The target is 2-amino-4-hydroxy-6-hydroxymethyldihydropteridine pyrophosphokinase from Pseudomonadota.

Target sequence: MAEAALGLGSNLGDREAHLSGAVRALEAWGGVRVTAISSLWETPPWGIEGQPHFLNACVLIETSLTPIEVLDACLAIERDHGRERSLRWGPRTLDMDVLYYDDVEMADERLILPHPRMLLRSFVLAPLAEIAPGKVIGGATIQENSALVGLETGMVRIGPLRGIEE

Starting binder sequence: MTIEEIKKEIRKAMKKNDLKAAHKYMKMLVESEELDKVDKSFLRELLKFVKKYPLLTHFAKLFEEQLQ

Modelled complex:
Amino acid sequence: MAEAALGLGSNLGDREAHLSGAVRALEAWGGVRVTAISSLWETPPWGIEGQPHFLNACVLIETSLTPIEVLDACLAIERDHGRERSLRWGPRTLDMDVLYYDDVEMADERLILPHPRMLLRSFVLAPLAEIAPGKVIGGATIQENSALVGLETGMVRIGPLRGIEE
Amino acid sequence: MTIEEIKKEIRKAMKKNDLKAAHKYMKMLVESEELDKVDKSFLRELLKFVKKYPLLTHFAKLFEEQLQ
Repeated sequence: MAEAALGLGSNLGDREAHLSGAVRALEAWGGVRVTAISSLWETPPWGIEGQPHFLNACVLIETSLTPIEVLDACLAIERDHGRERSLRWGPRTLDMDVLYYDDVEMADERLILPHPRMLLRSFVLAPLAEIAPGKVIGGATIQENSALVGLETGMVRIGPLRGIEE
Repeated sequence: MTIEEIKKEIRKAMKKNDLKAAHKYMKMLVESEELDKVDKSFLRELLKFVKKYPLLTHFAKLFEEQLQ
């Protein structure tokens, strides 16, 4: 069994329902058990005025799946949420990223681990520090990276993710 | 901010060993998606700096990829 961390985000529709639906889909996937769920964080939209704010969270899973199989699960869950909520191109209803998988380092065409940009992103670091503060990525812990990066202006901790058990 | 302004702030941060400022402006450079327009001499300078500090080493892979 391996530990993996996933980043979740949504900026369209019922954003919290998309995130709780993703967690339930992960728990139902087979070979995946969700072991920790961060708080929800709201972040300002990236550079485009008028877009909805993102809701972001991180989860830890225990899994017998390989890193690529974890990626495939994330992609399948995203499609179930994206196709149902969008007729065309547009804001993402659900984004799922694989952040790390144990201490695996890999650079496949489909997946790079640890996620190459995770340590740049306050919307990853803040929630991830709640559930994996001692995990070392690169040369330092998630907690240390989170403290260095800080929060972006307008980021707000909302509270626990609801709707998981329903 | 322009690429030249970002480079200026990075050099200032590196001279002071200001890791928070260095991280901030190196992130801006990476996220600009104009890293390919940065001269390779400067990228090598950045690479040497970030390899000295555990909190910045994740930039090393990003800069190395651009130098390939």

Every structure and binding outcome here comes from computation, not measurement.

## Leu19→Arg and Phe59→Tyr

Q: With Leu19→Arg and Phe59→Tyr, how does the binder compare with the starting design, our first parent sequence?

A: It is predicted to bind far worse. In the parent, Leu19 grazes the target's Leu148 and Phe59 rests against its Leu120. The variant cannot be placed reliably on the target. Adding a charge and a hydroxyl beside greasy side chains may be costly, but either edit could be responsible.

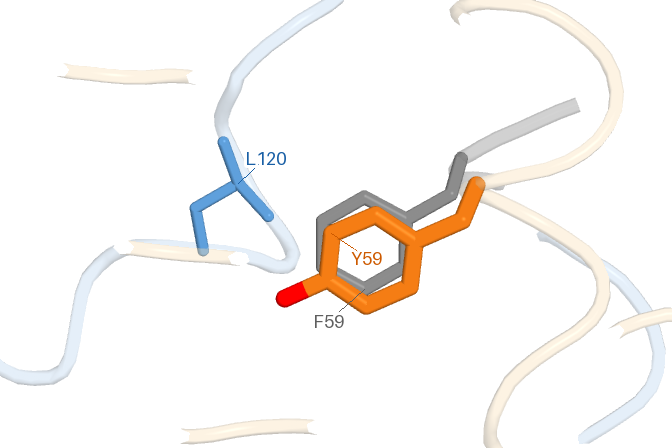
Phe59→Tyr near the target's Leu120, with the old side chain in gray, the new one in orange and target residues in blue. Dashes in these pictures mark polar contacts in a single prediction; the text goes by what most predictions agree on, which may be fewer bonds.

## Leu35→Phe

Q: Suppose Leu35→Phe were present. Would predicted binding be poorer?

A: No, better, and this variant becomes the parent sequence. Neither side chain at this loop position keeps in contact with the target. Elsewhere, the binder's Lys27 loses a hydrogen bond to the backbone of target Leu120, and its Leu55 loses touch with target Leu148. The contacts don't explain the gain, which may arise within the binder's own fold.

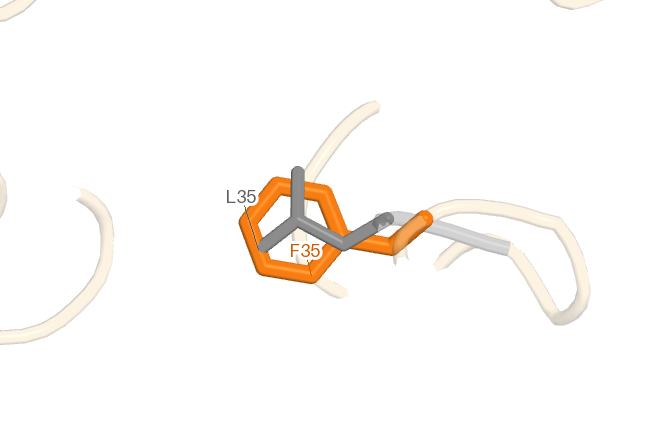
Leu35→Phe, with no target residue close enough to draw.

## Thr57→Asn and His58→Asp

Q: Are Thr57→Asn and His58→Asp harmful or helpful to the complex?

A: Very harmful, by prediction. In the parent's fourth helix, Thr57 hydrogen-bonds to the backbone of target Gly139, and His58 lies against target Leu119. The variant has no dependable bound structure. A short, charged aspartate seems a poor substitute for a ring beside leucine, though the pair doesn't isolate that effect.

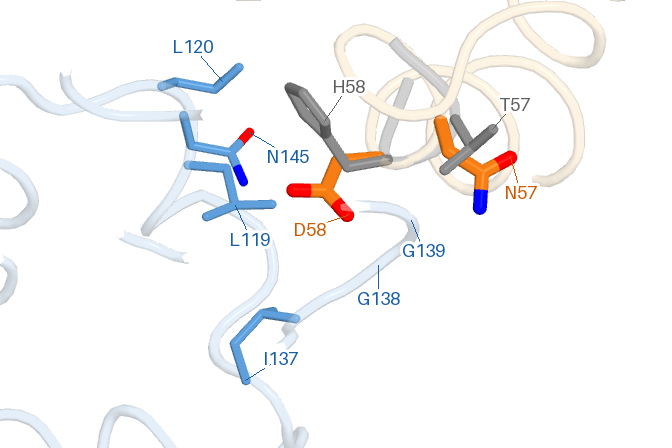
Thr57→Asn and His58→Asp laid onto the parent's pose, near target Leu119, Leu120 and Gly139.

## His58→Trp

Q: Following His58→Trp, how does binding compare with the parent sequence?

A: It is predicted to be worse. Tryptophan keeps histidine's contact with target Leu119, reaches Pro114, Pro116, Ile137 and Gly138, and hydrogen-bonds to the Pro116 backbone. But the binder's Pro54 and Thr57 both lose their hold on target Gly139. The bulky ring may make its new contacts by pushing its neighbors out of place.

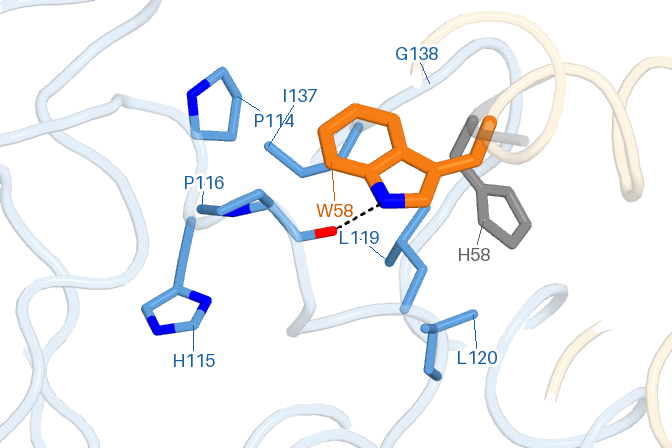
His58→Trp among target Pro114, Pro116, Leu119, Ile137 and Gly138.

## Lys61→Val and Leu62→Tyr

Q: Would Lys61→Val and Leu62→Tyr make this a poorer binder?

A: No, it is modelled as about as good as before, and the parent sequence stays. Position 61 has no lasting target contact in parent or variant. Further along helix 4, Leu62 only brushes target Pro116 and Leu120, whereas tyrosine hydrogen-bonds to the Pro116 backbone. Meanwhile, the binder's Thr57 loses its bond to target Gly139, so gain and loss may cancel.

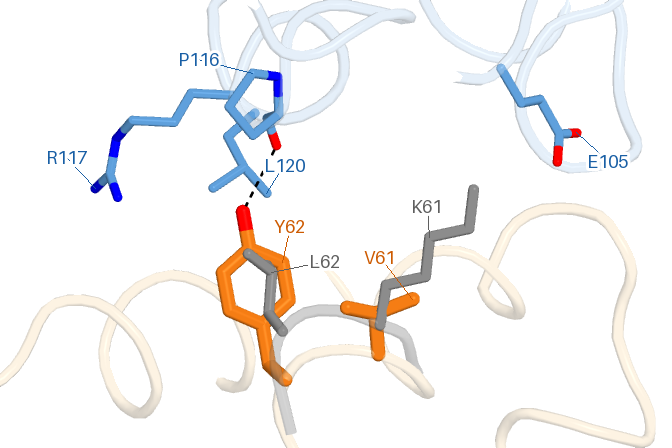
Lys61→Val and Leu62→Tyr near target Glu105, Pro116, Arg117 and Leu120.

## Lys27→Ser and Leu62→Phe

Q: Do Lys27→Ser and Leu62→Phe hurt or help the complex?

A: They are predicted to help, and both enter the parent sequence. Serine, in helix 2, still touches target Leu120 but gives up lysine's salt bridge to Glu152. Phe62 settles against target Arg117 and Leu120, where leucine made only glancing contact. The binder's Glu31 gains contact with Leu120 and a salt bridge to target Arg121, while its Thr57 loses the Gly139 hydrogen bond.

A flat ring suits both leucine and the long stem of arginine, which makes Phe62 a plausible contributor, although the edits arrive together.

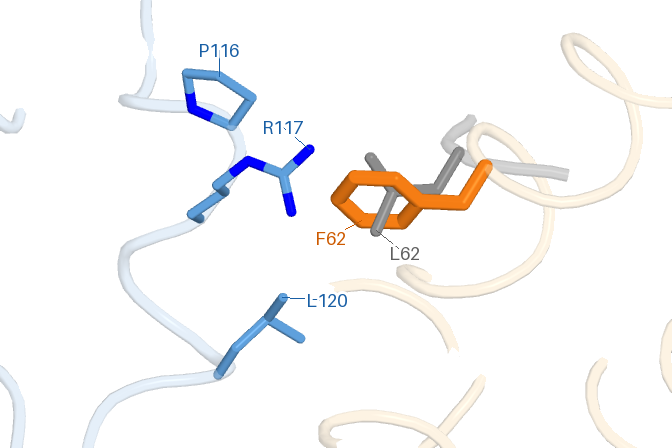
Leu62→Phe beside target Pro116, Arg117 and Leu120.

## Glu31→Met and Leu55→Gly

Q: How does a binder with Glu31→Met and Leu55→Gly compare with the parent sequence?

A: Its predicted binding is far worse. In the parent, Glu31 in helix 2 forms salt bridges with target Arg117 and Arg121 and touches Leu120. Leu55, in a loop, nestles against target Ala140, Glu144, Asn145 and Leu148. Methionine has no charge and glycine no side chain, so both sets of interactions are at risk, and no credible pose emerges.

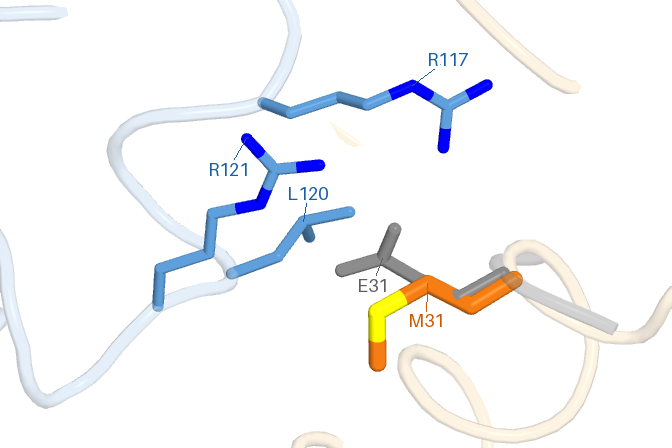
Glu31→Met laid onto the parent's pose, near target Arg117, Leu120 and Arg121.

## Lys20→Thr and Glu31→Asp

Q: Suppose Lys20→Thr and Glu31→Asp were present. Would the binder be poorer?

A: Yes, poorer in the prediction. In helix 2, Lys20 leans on target Leu148, while threonine instead hydrogen-bonds to that residue's backbone. Asp31 keeps the salt bridge to target Arg117 but loses Arg121 and Leu120. Both replacements are shorter, so reduced reach and less nonpolar contact could each play a part.

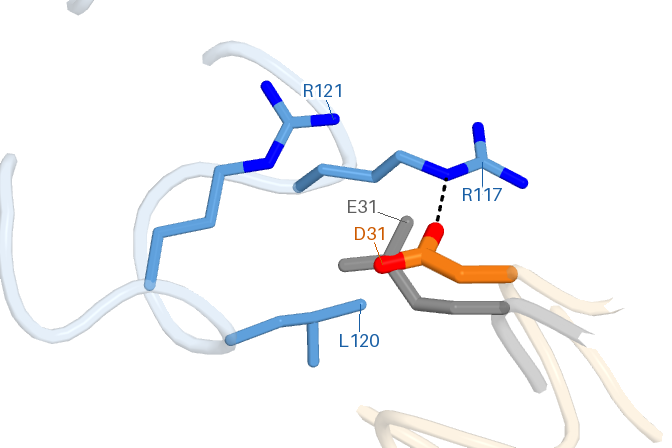
Glu31→Asp beside target Arg117, Leu120 and Arg121.

## Leu19→Ala and Thr57→Asp

Q: Are Leu19→Ala and Thr57→Asp harmful or helpful?

A: The pair is computed to be very harmful. The parent's Leu19 and Thr57 only skim target Leu148 and Gly139, respectively, yet the variant finds no reliable binding position. Such light contacts hardly explain so large a drop. Leu19 may support the binder's fold, or aspartate's charge may sit badly near the target backbone.

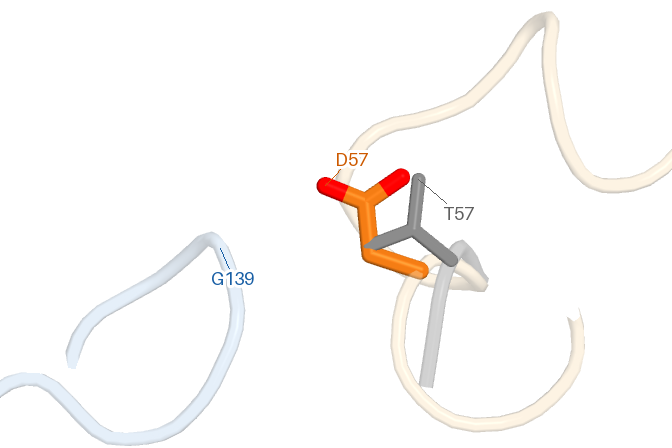
Thr57→Asp laid onto the parent's pose, near target Gly139.

## Thr57→Asn

Q: Following Thr57→Asn alone, how does the binder compare with the parent sequence?

A: It is expected to bind comparably, and the edit is not kept. Threonine's faint contact with target Gly139 disappears. The backbone of binder Val30 gains a hydrogen bond to target Arg117, and binder Leu55 loses contact with target Ala140. This tolerance points to His58→Asp as the likelier problem in the earlier pair, though that parent still had a hydrogen bond at Thr57 to lose.

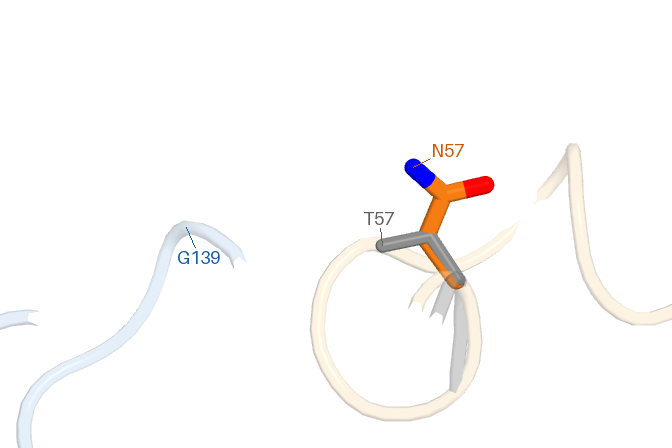
Thr57→Asn near target Gly139.

## Glu31→Asp and Leu55→Ala

Q: Would Glu31→Asp and Leu55→Ala leave the binder poorer?

A: Yes, it is predicted to be far poorer, with no trustworthy pose. Aspartate shortens the binder's reach toward target Arg117 and Arg121, and alanine removes most of the side chain that meets target Ala140, Glu144, Asn145 and Leu148. Asp31 did less damage when paired with Thr20, which suggests that trimming Leu55 matters.

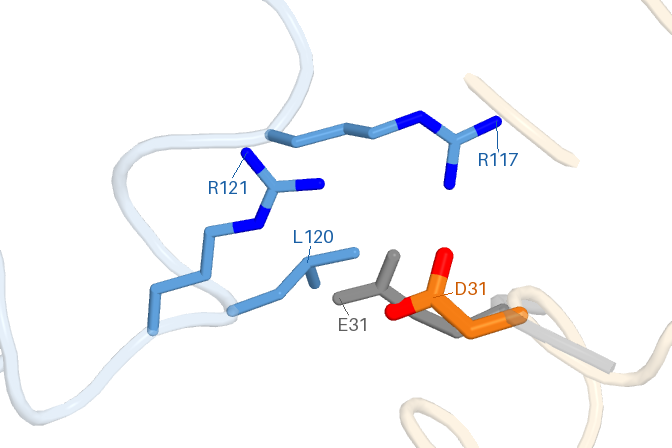
Glu31→Asp laid onto the parent's pose, near target Arg117, Leu120 and Arg121.

## Leu55→Phe and Phe59→Leu

Q: Is the combination of Leu55→Phe and Phe59→Leu harmful or helpful?

A: Very harmful in the model, which cannot settle on a complex. The parent has Leu55 against the target patch from Ala140 to Leu148, and Phe59 against target Leu120. The swap preserves the binder's composition, so greasiness alone is apparently not enough. Shape probably matters at one or both sites.

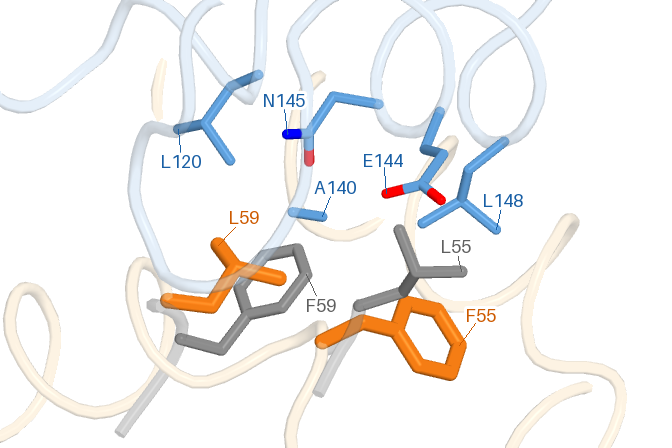
Leu55→Phe and Phe59→Leu near target Leu120, Ala140, Glu144, Asn145 and Leu148.

## Glu31→Gln and Phe62→Val

Q: With Glu31→Gln and Phe62→Val, how does binding compare with the parent sequence?

A: It is predicted to be worse. Glutamine still touches target Leu120 but, being neutral, gives up the salt bridges to Arg117 and Arg121. Valine falls short of Arg117 and Leu120, which Phe62 covered. The binder's His23 also slips off target Val149. Lost charge and lost ring surface are both reasonable explanations.

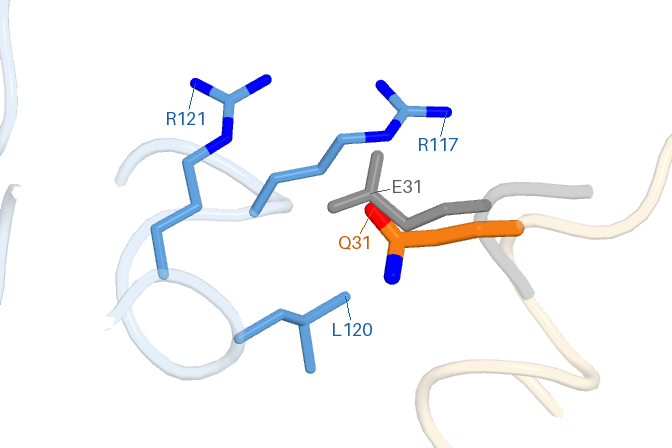
Glu31→Gln beside target Arg117, Leu120 and Arg121.

## Ser27→Lys and Glu34→Asp

Q: Suppose Ser27→Lys and Glu34→Asp were present. Would this be a poorer binder?

A: No, a better one by prediction, and it becomes the parent sequence. The restored Lys27 touches target Leu120, as serine did, and loop position 34 makes no consistent target contact either way. The binder's Glu31 actually loses its Leu120 contact and Arg121 salt bridge, so the contacts don't account for the improvement. With lysine back, the earlier gain from Ser27 and Phe62 looks more likely to be phenylalanine's doing.

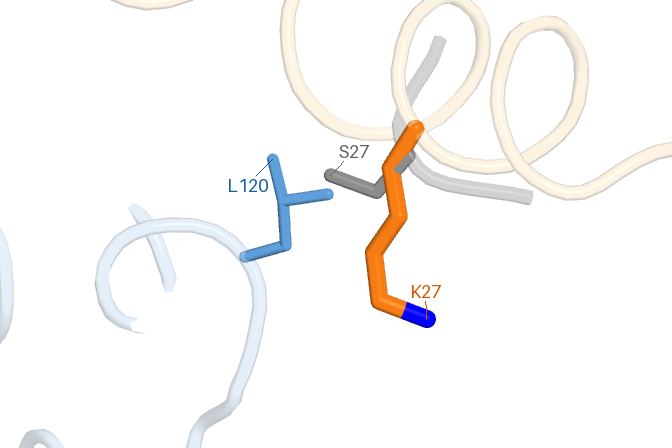
Ser27→Lys beside target Leu120.

## Lys27→Gln and Phe62→Tyr

Q: Do Lys27→Gln and Phe62→Tyr harm or help the complex?

A: They are predicted to harm it greatly. Gln27 keeps the contact with target Leu120 and adds a hydrogen bond to its backbone. Tyr62 bonds to the backbone of target Pro116 but gives up phenylalanine's fit against Arg117 and Leu120. The binder's His23 loses its hydrogen bond to the target's Leu119 backbone.

The new bonds may not repay these losses. Tyr62 was tolerated alongside Val61, but there it replaced a leucine with little contact to lose.

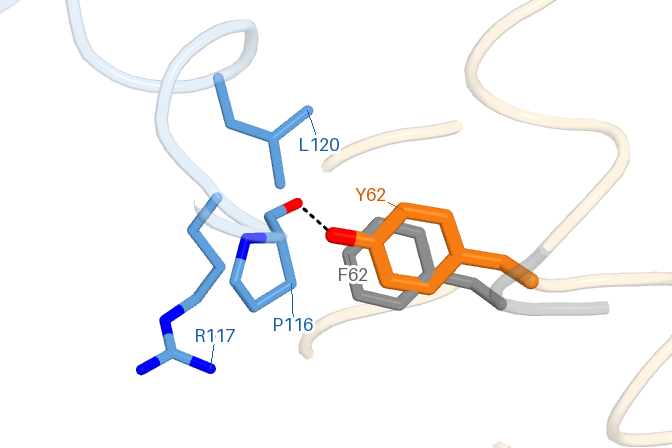
Phe62→Tyr beside target Pro116, Arg117 and Leu120.

## Ala60→Ser and Glu65→Lys

Q: Following Ala60→Ser and Glu65→Lys, how does the binder compare with the parent sequence?

A: Predicted binding is comparable, and the parent stays. Neither helix 4 position holds on to the target before or after, which probably explains why even a charge reversal makes little difference.

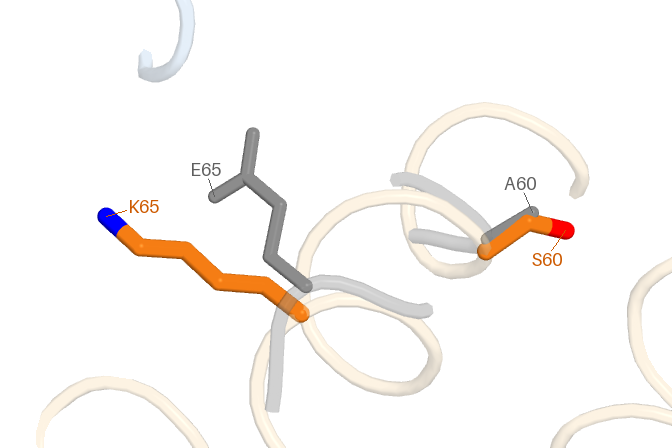
Ala60→Ser and Glu65→Lys, with no target residue close enough to draw.

## Leu56→Met

Q: Would Leu56→Met make the binder poorer?

A: Yes, far poorer in the prediction, so it is dropped. Both side chains make only slight contact with target Leu148, leaving the drop unexplained by contacts. Branched leucine may brace the binder loop carrying Pro54 and Leu55 better than flexible methionine does.

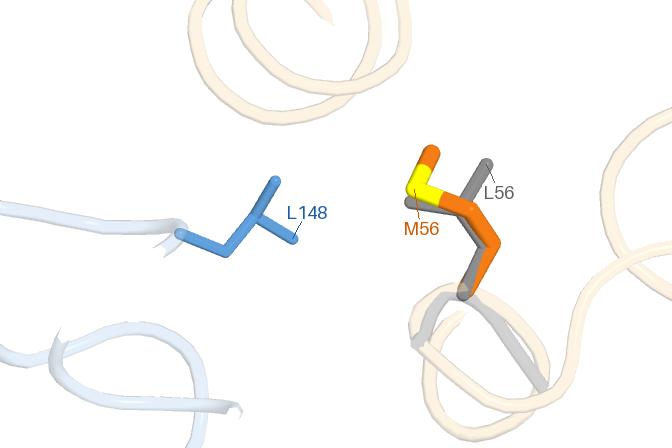
Leu56→Met near target Leu148.

## What the target wants

The best design carries Glu34→Asp, Leu35→Phe and Leu62→Phe. It is predicted to bind far better than the starting design, with a confidently modelled interface.

Final binder sequence: MTIEEIKKEIRKAMKKNDLKAAHKYMKMLVESEDFDKVDKSFLRELLKFVKKYPLLTHFAKFFEEQLQ

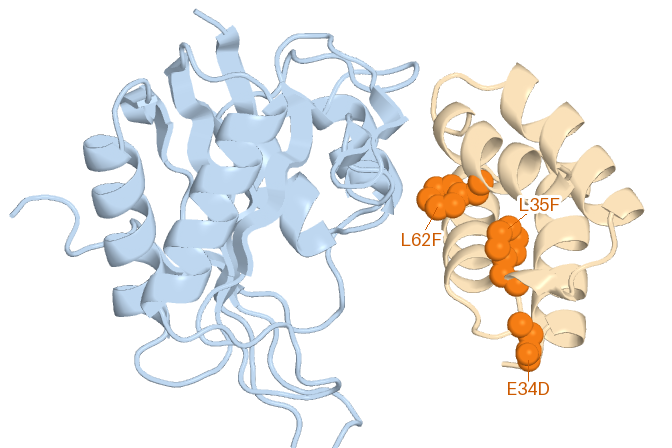
The final complex, with the target in pale blue, the binder in pale orange and side chains that differ from the start as orange spheres.

The predictions favor nonpolar cover for the target's Leu119, Leu120 and Leu148. From helix 2, His23 hydrogen-bonds to the Leu119 backbone and touches Leu120, Leu148 and Val149, while Lys27 lies against Leu120. From helix 4, Phe59 and Phe62 bring plain aromatic rings to Leu120, with Phe62 also covering Arg117. His58 supplies a modest ring for Leu119, where tryptophan does worse.

In the binder's loop, Pro54 meets target Gly139, and the medium-sized, branched Leu55 fits against Ala140, Glu144, Asn145 and Leu148. Every variant replacing Leu55, Phe59 or Leu19 fares far worse, though always with a second edit. Glutamate looks safest at binder position 31, near the target's arginines, but its salt bridges do not appear essential.

The predictions also favor keeping Phe35 and Leu56, whose effects show up in single edits despite little or no target contact. They argue against adding charge beside the target's leucines, shrinking the nonpolar side chains that meet them, or trading a close fit for a new hydrogen bond.